Fitting a minibinder to a single-stranded DNA-binding protein

How does a small protein hold on to a surface that is both highly charged and partly greasy? Our target, the single-stranded DNA-binding protein from Mycobacteriales, presents strands and loops rich in arginine and lysine, interspersed with aromatic and small nonpolar side chains. A binder has to repay the cost of stripping water from those charges while also matching the shape between them.

The target sequence is: MFETPITVVGRIVTDPRRRTVGDQDVVKFRMASNTRRRTDDGNWEPGDSLFVNVNCWGRLVTGVAASLKKGDAVIAVGNVHTNEYDDREGVRRSSLELRAVAVGPDLARYIAKLEKHGQSQAGPAGDADVAGPAAATDSEPEGEGLALSA

The starting minibinder is: HYKINDADVMLNRDGNYFVSLEVTSKSEKKLEKLMRKFEKLLKRMAKKSSSILAVFIDLELNDDGEWLLIVAVETKDKSASEEIMKALLKIAKQ

In silico complex, binder last:
């Protein structure tokens, strides 16, 4: 079995949508990349386009949903395959589907401030373990209240 | 007949403007015709203006079984983005 790795640098063109598939969540969004080329007379115009549907599973679901939106410049890394289907007239159509391994903002365009993934869920079990001063012994207490978001 | 589901002119977090239009229909042929009108318009506008940085147009069958036409345009200027949206909506309402 062969996987086809791809890296796509481009923009999110539809808002990321969270859906449940079976017992798992997925976030899906469409992204596009576009080249630019100069014409002979010094103007420039849009070049080639690539459209891909990005499918985010696991920990990417929370991170993408919390961090990224339509219009953002992003880098998506993962494995690509063609999804084929027939339209109503029997014409074979296809779309590129990317199963994402990593998605992030394109830092050529942004300065990013990062938050630890999953920090807001360090909740009740951790609080019970750190009731009282013993929580401050050899480790930073989880209840110090910084960075409640993912 | 087709339905305009989303029409936004927004300032992206990197300081450029983003025009976004989404149109759905059960009829692929109606959206193909609309898409070609949008392509002709946007190509013409891009030749006249250096404010248009990128044009994204795509037509696909969405997960709900309807055809979805996506148009997105990145511009340097707010006025260009507003002019583009106005022109796209004028065509879509014909």
């Amino acid at each position: 079995m062969f996987e086809t790795p791809i890296t796509v640098v481009g923009r999110i063109v539809t808002d990321p949508r969270r859906r449940t598939v079976g017992d798992q969540d997925v976030v899906k969004f469409r992204m596009a990349s576009n080249t630019r080329r100069r014409t002979d007379d010094g103007n420039w115009e849009p070049g080639d386009s690539l459209f891909v549907n990005v499918n985010c599973w696991g920990r990417l679901v929370t991170g993408v949903a919390a961090s990224l939106k339509k219009g953002d410049a992003v880098i998506a890394v993962g494995n690509v395959h063609t999804n084929e289907y027939d339209d109503r007239e029997g014409v074979r159509r296809s779309s590129l589907e990317l199963r994402a391994v990593a998605v992030g903002p394109d830092l050529a365009r942004y300065i990013a401030k990062l938050e630890k993934h999953g920090q807001s869920q360090a909740g009740p079990a951790g609080d019970a373990d750190v009731a009282g001063p013993a929580a401050a012994t050899d480790s930073e207490p989880e209840g110090e209240g910084l960075a409640l978001s993912a | 007949h087709y339905k305009i589901n989303d029409a936004d002119v927004m300032l992206n977090r990197d300081g450029n403007y983003f025009v976004s239009l989404e149109v759905t229909s059960k009829s692929e042929k109606k959206l193909e015709k609309l898409m070609r009108k949008f392509e002709k318009l946007l190509k013409r506008m891009a030749k006249k203006s250096s404010s248009i940085l990128a044009v994204f147009i795509d037509l696909e069958l969405n997960d709900d079984g309807e055809w979805l036409l996506i148009v997105a345009v990145e511009t340097k200027d707010k006025s260009a983005s507003e002019e583009i949206m106005k022109a796209l909506l004028k065509i879509a309402k014909q």

All the structures and binding changes here come from computation, with nothing measured. Each round mutates the binder and compares it with the incumbent, the best design so far.

Round one changes methionine 10 to leucine, aspartate 14 to glutamate and glutamate 60 to glutamine, and the predicted binding looks about the same. On the first strand, position 10 loses most of its contact with the target's Lys70. The loop acid at 14 keeps its salt bridges to the target's Arg11 and Arg109, while Gln60, on the third strand, trades a salt bridge to the target's Arg30 for a hydrogen bond. We keep the starting design.

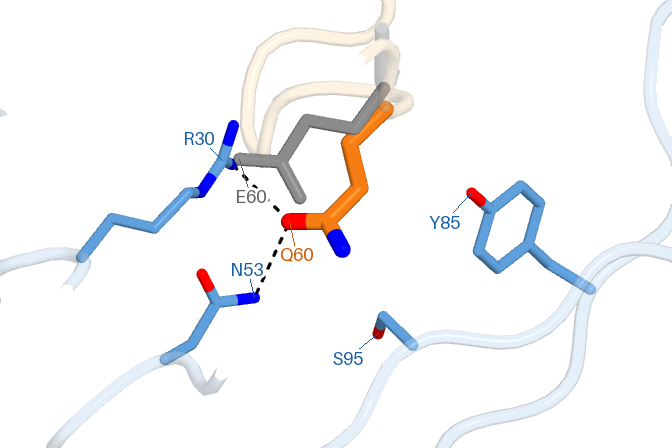
Glutamate 60 to glutamine near the target's Arg30 and Asn53, with the old side chain gray, the new one orange and target residues blue. The close-ups each come from a single predicted structure, whose polar contacts are dashed; the description keeps to bonds found in a majority of the models.

Round two tries arginine 13 to lysine, valine 55 to alanine and glutamate 60 to lysine, and we expect weaker binding. In its loop, Lys13 keeps the salt bridge to the target's Asp72 but loses arginine's hydrogen bond to the backbone of the target's Ser67. Lys60 gives up both polar links and puts a positive charge beside the target's Arg30. Either could hurt, whereas position 55 only grazes the target before and after.

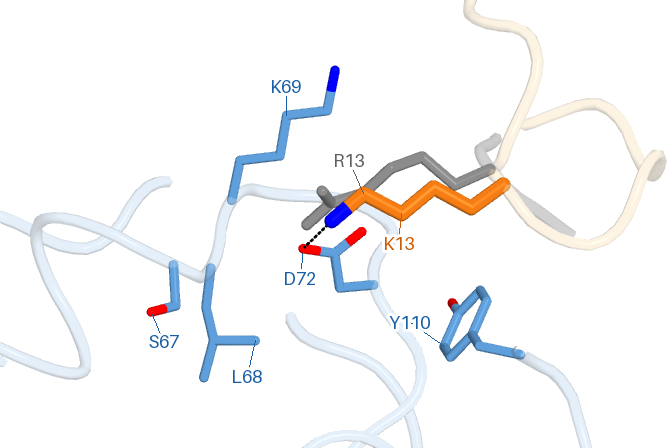
Arginine 13 to lysine, with the target's Ser67, Lys69 and Asp72.

Round three takes glutamate 60 to glutamine alone, with no predicted change in binding. The amide hydrogen-bonds to the target's Arg30 and Asn53, suggesting that a neutral polar group of the same reach can stand in for the acid.

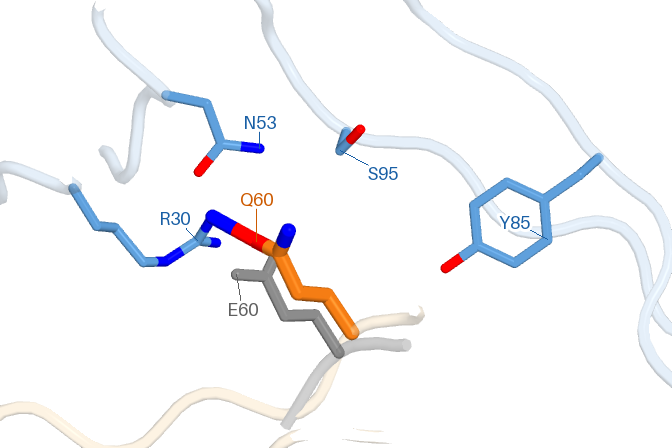
Glutamate 60 to glutamine, with the target's Arg30, Asn53, Tyr85 and Ser95.

With isoleucine 52 to glutamate in round four, the modelled binder plausibly holds on just as before. This loop residue only brushes the target's Trp44, and the glutamate finds no lasting partner, so little seems to be at stake.

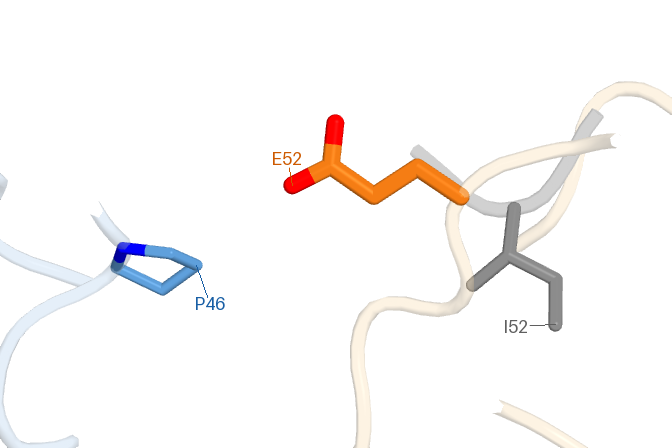
Isoleucine 52 to glutamate, with the target's Pro46.

Round five combines phenylalanine 18 to glutamate, alanine 54 to glutamate and alanine 72 to valine, and predicted engagement falls sharply. No reliable bound arrangement emerges, so we can only reason from the incumbent. There, the binder's Phe18, on the second strand, lies against the target's Lys70 and Gly71, Ala54 grazes the target's Asn34, and Ala72, on the fourth strand, meets the target's Val13. Losing the ring or crowding either small position could be responsible.

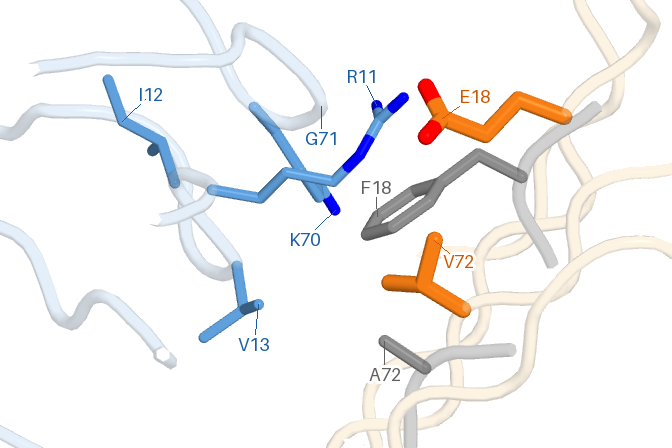
Phenylalanine 18 to glutamate and alanine 72 to valine, with the target's Val13, Lys70 and Gly71.

In round six, aspartate 14 to tryptophan, isoleucine 57 to glutamate and glutamate 60 to aspartate give what looks like a worse binder in the model. Trp14 spreads over the target's Arg11, Ala73, Arg109 and Tyr110 but forfeits the salt bridges. The shorter Asp60 still pairs with the target's Arg30 but no longer reaches Asn53, and position 57 remains marginal. The added packing apparently cannot cover the losses.

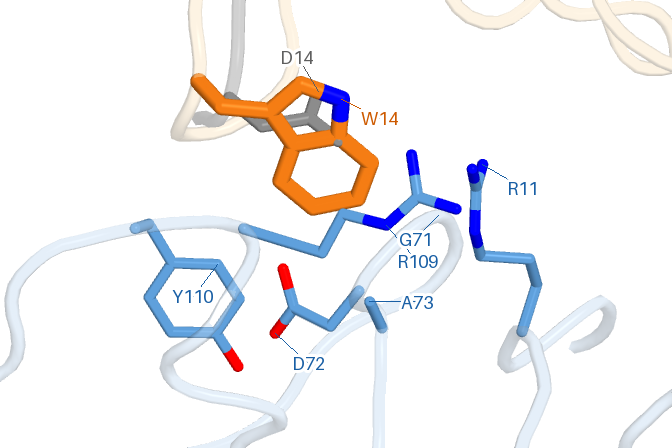
Aspartate 14 to tryptophan, with the target's Arg11, Ala73, Arg109 and Tyr110.

Round seven changes aspartate 64 to serine, which we expect to make binding neither stronger nor weaker. This loop position loses its salt bridge to the target's Arg19. An exposed ion pair may be worth little when water can serve both partners. The starting design is still the incumbent.

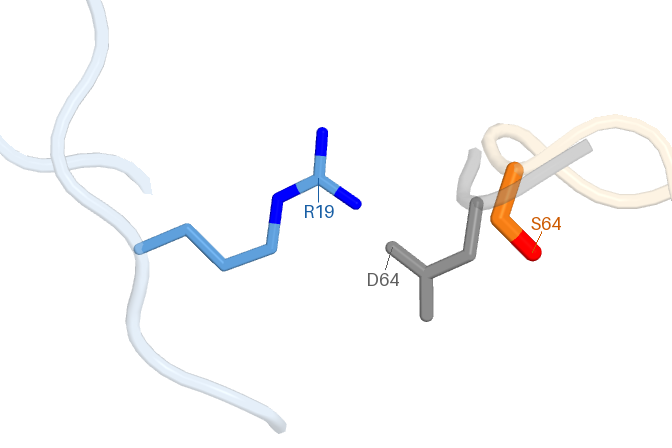
Aspartate 64 to serine, with the target's Arg19.

Round eight brings alanine 54 to serine, valine 55 to isoleucine and phenylalanine 56 to serine, and the prediction is better binding. Along the binder's third strand, Ser54 now rests against the target's Asn34, and the longer Ile55 reaches its Pro46. Ser56 gives up the ring's contacts with the target's Val13 and Ala32, but stays against Phe51 and hydrogen-bonds to Asn34. Small polar groups may let this strand settle more closely, though we cannot credit any one mutation. All three enter the new incumbent.

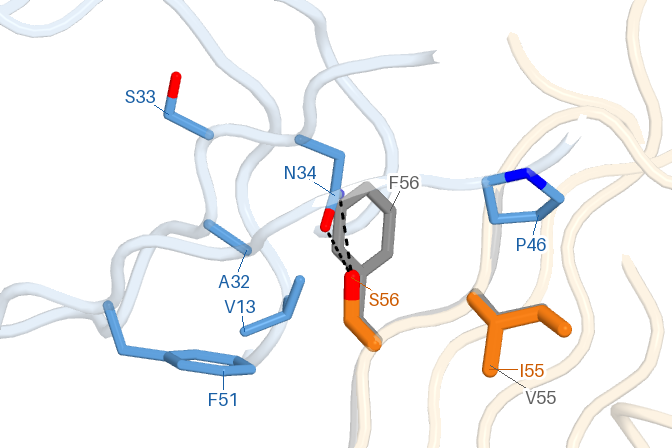
Phenylalanine 56 to serine and valine 55 to isoleucine, with the target's Asn34, Pro46 and Phe51.

With aspartate 6 to valine in round nine, the binder plausibly binds better, according to the model. This first-strand position loses a salt bridge to the target's Lys70 and now scarcely meets it, so the direct contacts do not explain the gain. Perhaps valine's preference for strands helps, while the binder's Asp8 still pairs with that lysine. We carry Val6 forward.

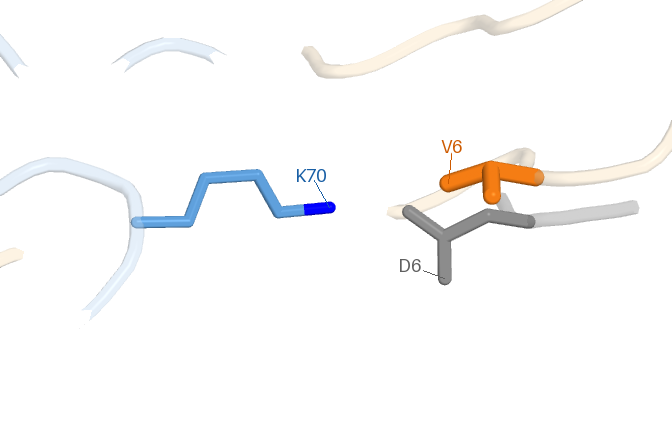
Aspartate 6 to valine, with the target's Lys70.

Round ten shortens isoleucine 57 to valine, and predicted engagement holds steady. Both side chains suit a strand and merely skim the target's Phe51. The incumbent stays.

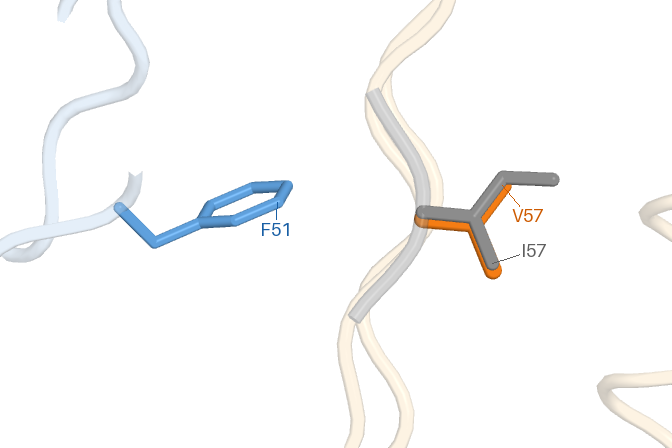
Isoleucine 57 to valine, with the target's Phe51.

Round eleven, with aspartate 14 to tyrosine, aspartate 58 to leucine and aspartate 63 to isoleucine, looks worse for predicted binding. Tyr14 packs broadly and hydrogen-bonds to the target's Arg11, but cannot form salt bridges. Leu58, on the third strand, keeps the target's Phe51 but loses Arg30, and Ile63, in a loop, loses ion pairs with the target's Arg19 and Lys28. Removing three acids probably leaves too much positive charge unanswered.

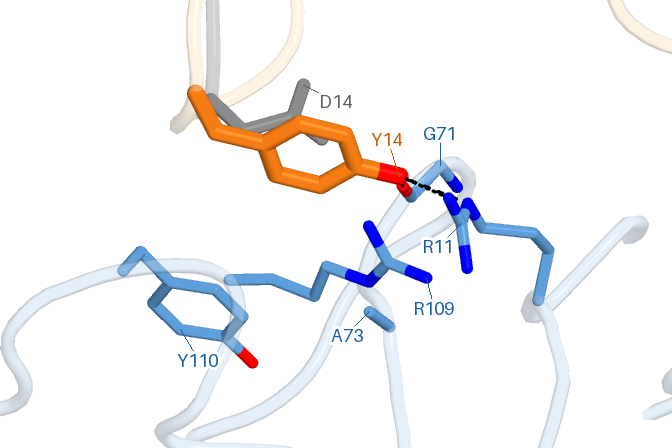
Aspartate 14 to tyrosine, with the target's Arg11, Arg109 and Tyr110.

Round twelve tries phenylalanine 18 to leucine, isoleucine 52 to glycine and glutamate 60 to glutamine, and we expect far weaker binding. Leu18 keeps the target's Lys70 but loses Val13 and Gly71. Next to Gly52, the binder's residues 53 to 55 lose contacts with the target's Arg36, Asn34 and Pro46. Gln60 holds only the target's Asn53. Since that mutation was tolerated earlier, suspicion falls on the missing ring or a loop loosened by glycine.

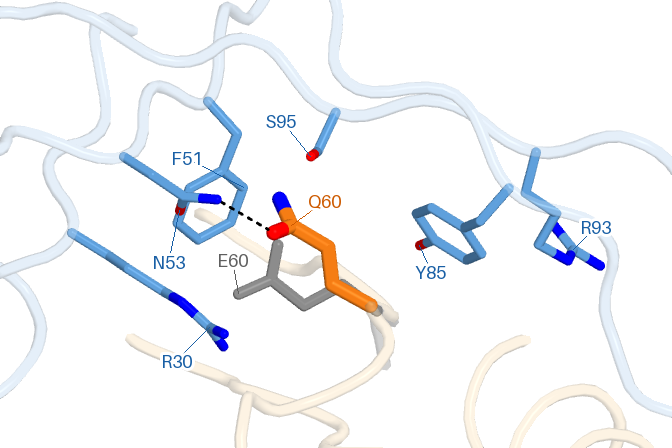
Glutamate 60 to glutamine, with the target's Arg30, Phe51 and Asn53.

In round thirteen, phenylalanine 18 to glutamate, leucine 61 to lysine and alanine 72 to tryptophan are predicted to make binding much worse. Again there is no trustworthy complex to inspect. Besides removing the ring at 18, these mutations put a bulky group where alanine meets the target's Val13, and a charge where leucine lies against its Tyr85. Any of them could disrupt the fit.

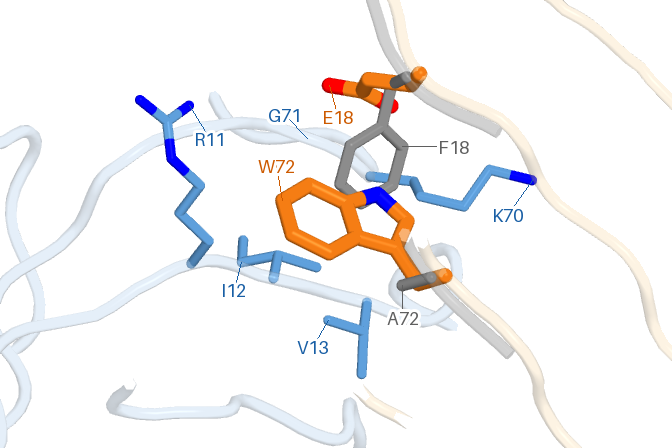
Phenylalanine 18 to glutamate and alanine 72 to tryptophan, with the target's Val13, Lys70 and Gly71.

With aspartate 8 to glutamate in round fourteen, modelled binding is plausibly unchanged. The salt bridge from the first strand to the target's Lys70 survives, presumably because a flexible lysine can accommodate either length of acid.

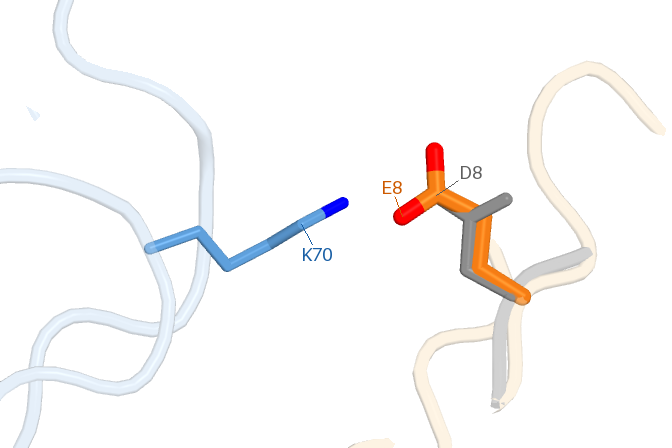
Aspartate 8 to glutamate, with the target's Lys70.

Round fifteen combines arginine 13 to glutamate, isoleucine 57 to tyrosine and leucine 59 to phenylalanine, and predicted engagement fades badly. Glu13 gains a salt bridge to the target's Lys69 but abandons its Asp72 and Ser67. Neither new ring gains a real hold on the target, and between them the binder's Asp58 loses its salt bridge to the target's Arg30. The charge reversal, a disturbed third strand, or both may be to blame.

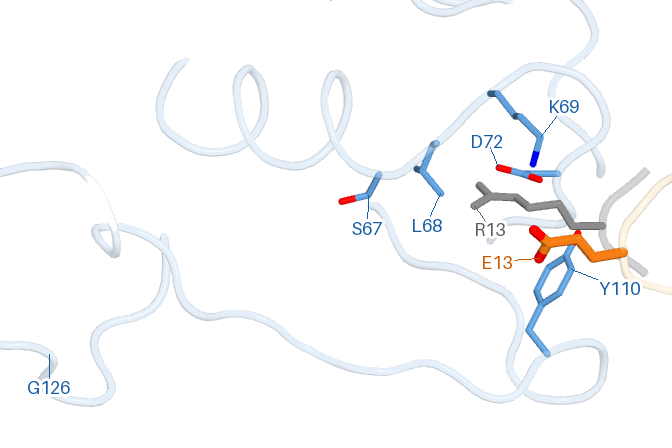
Arginine 13 to glutamate, with the target's Ser67, Lys69 and Asp72.

Round sixteen changes asparagine 12 to threonine, and the variant looks neither better nor worse in the prediction. This first-strand residue loses its hydrogen bond to the backbone of the target's Gly71, which therefore seems dispensable.

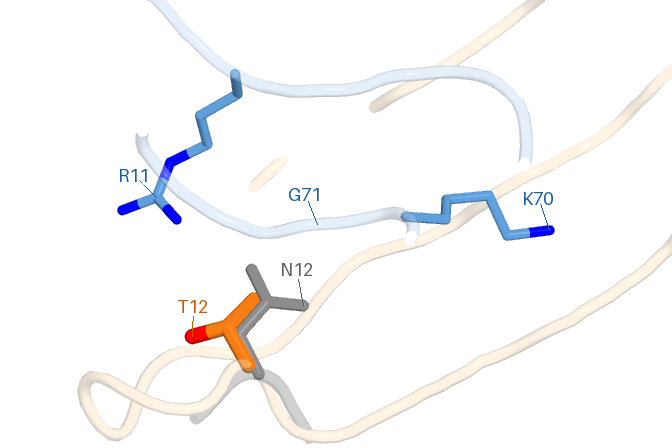
Asparagine 12 to threonine, with the target's Arg11 and Gly71.

Round seventeen tries arginine 13 to threonine, phenylalanine 18 to methionine and isoleucine 55 to phenylalanine, and we expect much weaker binding. Thr13 touches the target's Tyr110 but loses Ser67 and Asp72. Met18 keeps the target's Val13 and Gly71 but loses Lys70. Phe55 gives up both the packing on the target's Pro46 and a backbone hydrogen bond to its Ser49. With three sites disturbed, we cannot apportion the loss.

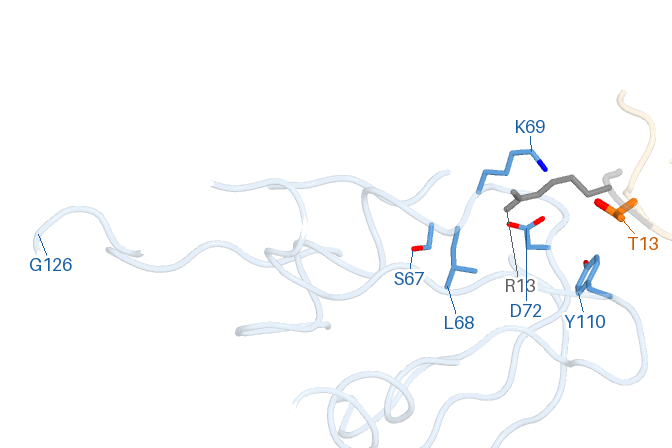
Arginine 13 to threonine, with the target's Ser67, Asp72 and Tyr110.

The best design is thus the incumbent from round nine, carrying Val6, Ser54, Ile55 and Ser56. It has a confidently modelled interface and is predicted to bind far better than the start.

Its sequence is: HYKINVADVMLNRDGNYFVSLEVTSKSEKKLEKLMRKFEKLLKRMAKKSSSILSISIDLELNDDGEWLLIVAVETKDKSASEEIMKALLKIAKQ

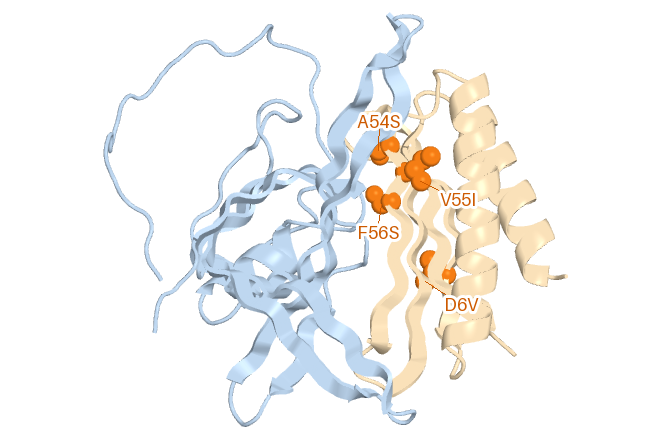
The final complex, with the target pale blue, the binder pale orange and the side chains that differ from the start as orange spheres.

So what does this target want? The predictions favor a close-fitting third strand, with small polar residues at binder positions 54 and 56 beside the target's Asn34 and isoleucine at 55 against its Pro46. They favor keeping the binder's Phe18 over the target's Val13, Lys70 and Gly71, and its Arg13 reaching the target's Ser67 and Asp72. Every variant replacing either fares worse, although always alongside other mutations.

The predictions also favor an acid at binder position 14 for the target's Arg11 and Arg109, aspartate at 58 and glutamate or glutamine at 60 for its Arg30, and an acid at 8 for its Lys70. Yet not every salt bridge earns its place, since valine is preferred at 6 and serine is tolerated at 64. On the evidence of combined mutations, the things to avoid are aromatic rings at 14, lysine at 60, glycine at 52, extra bulk at 72 and removing several acids at once.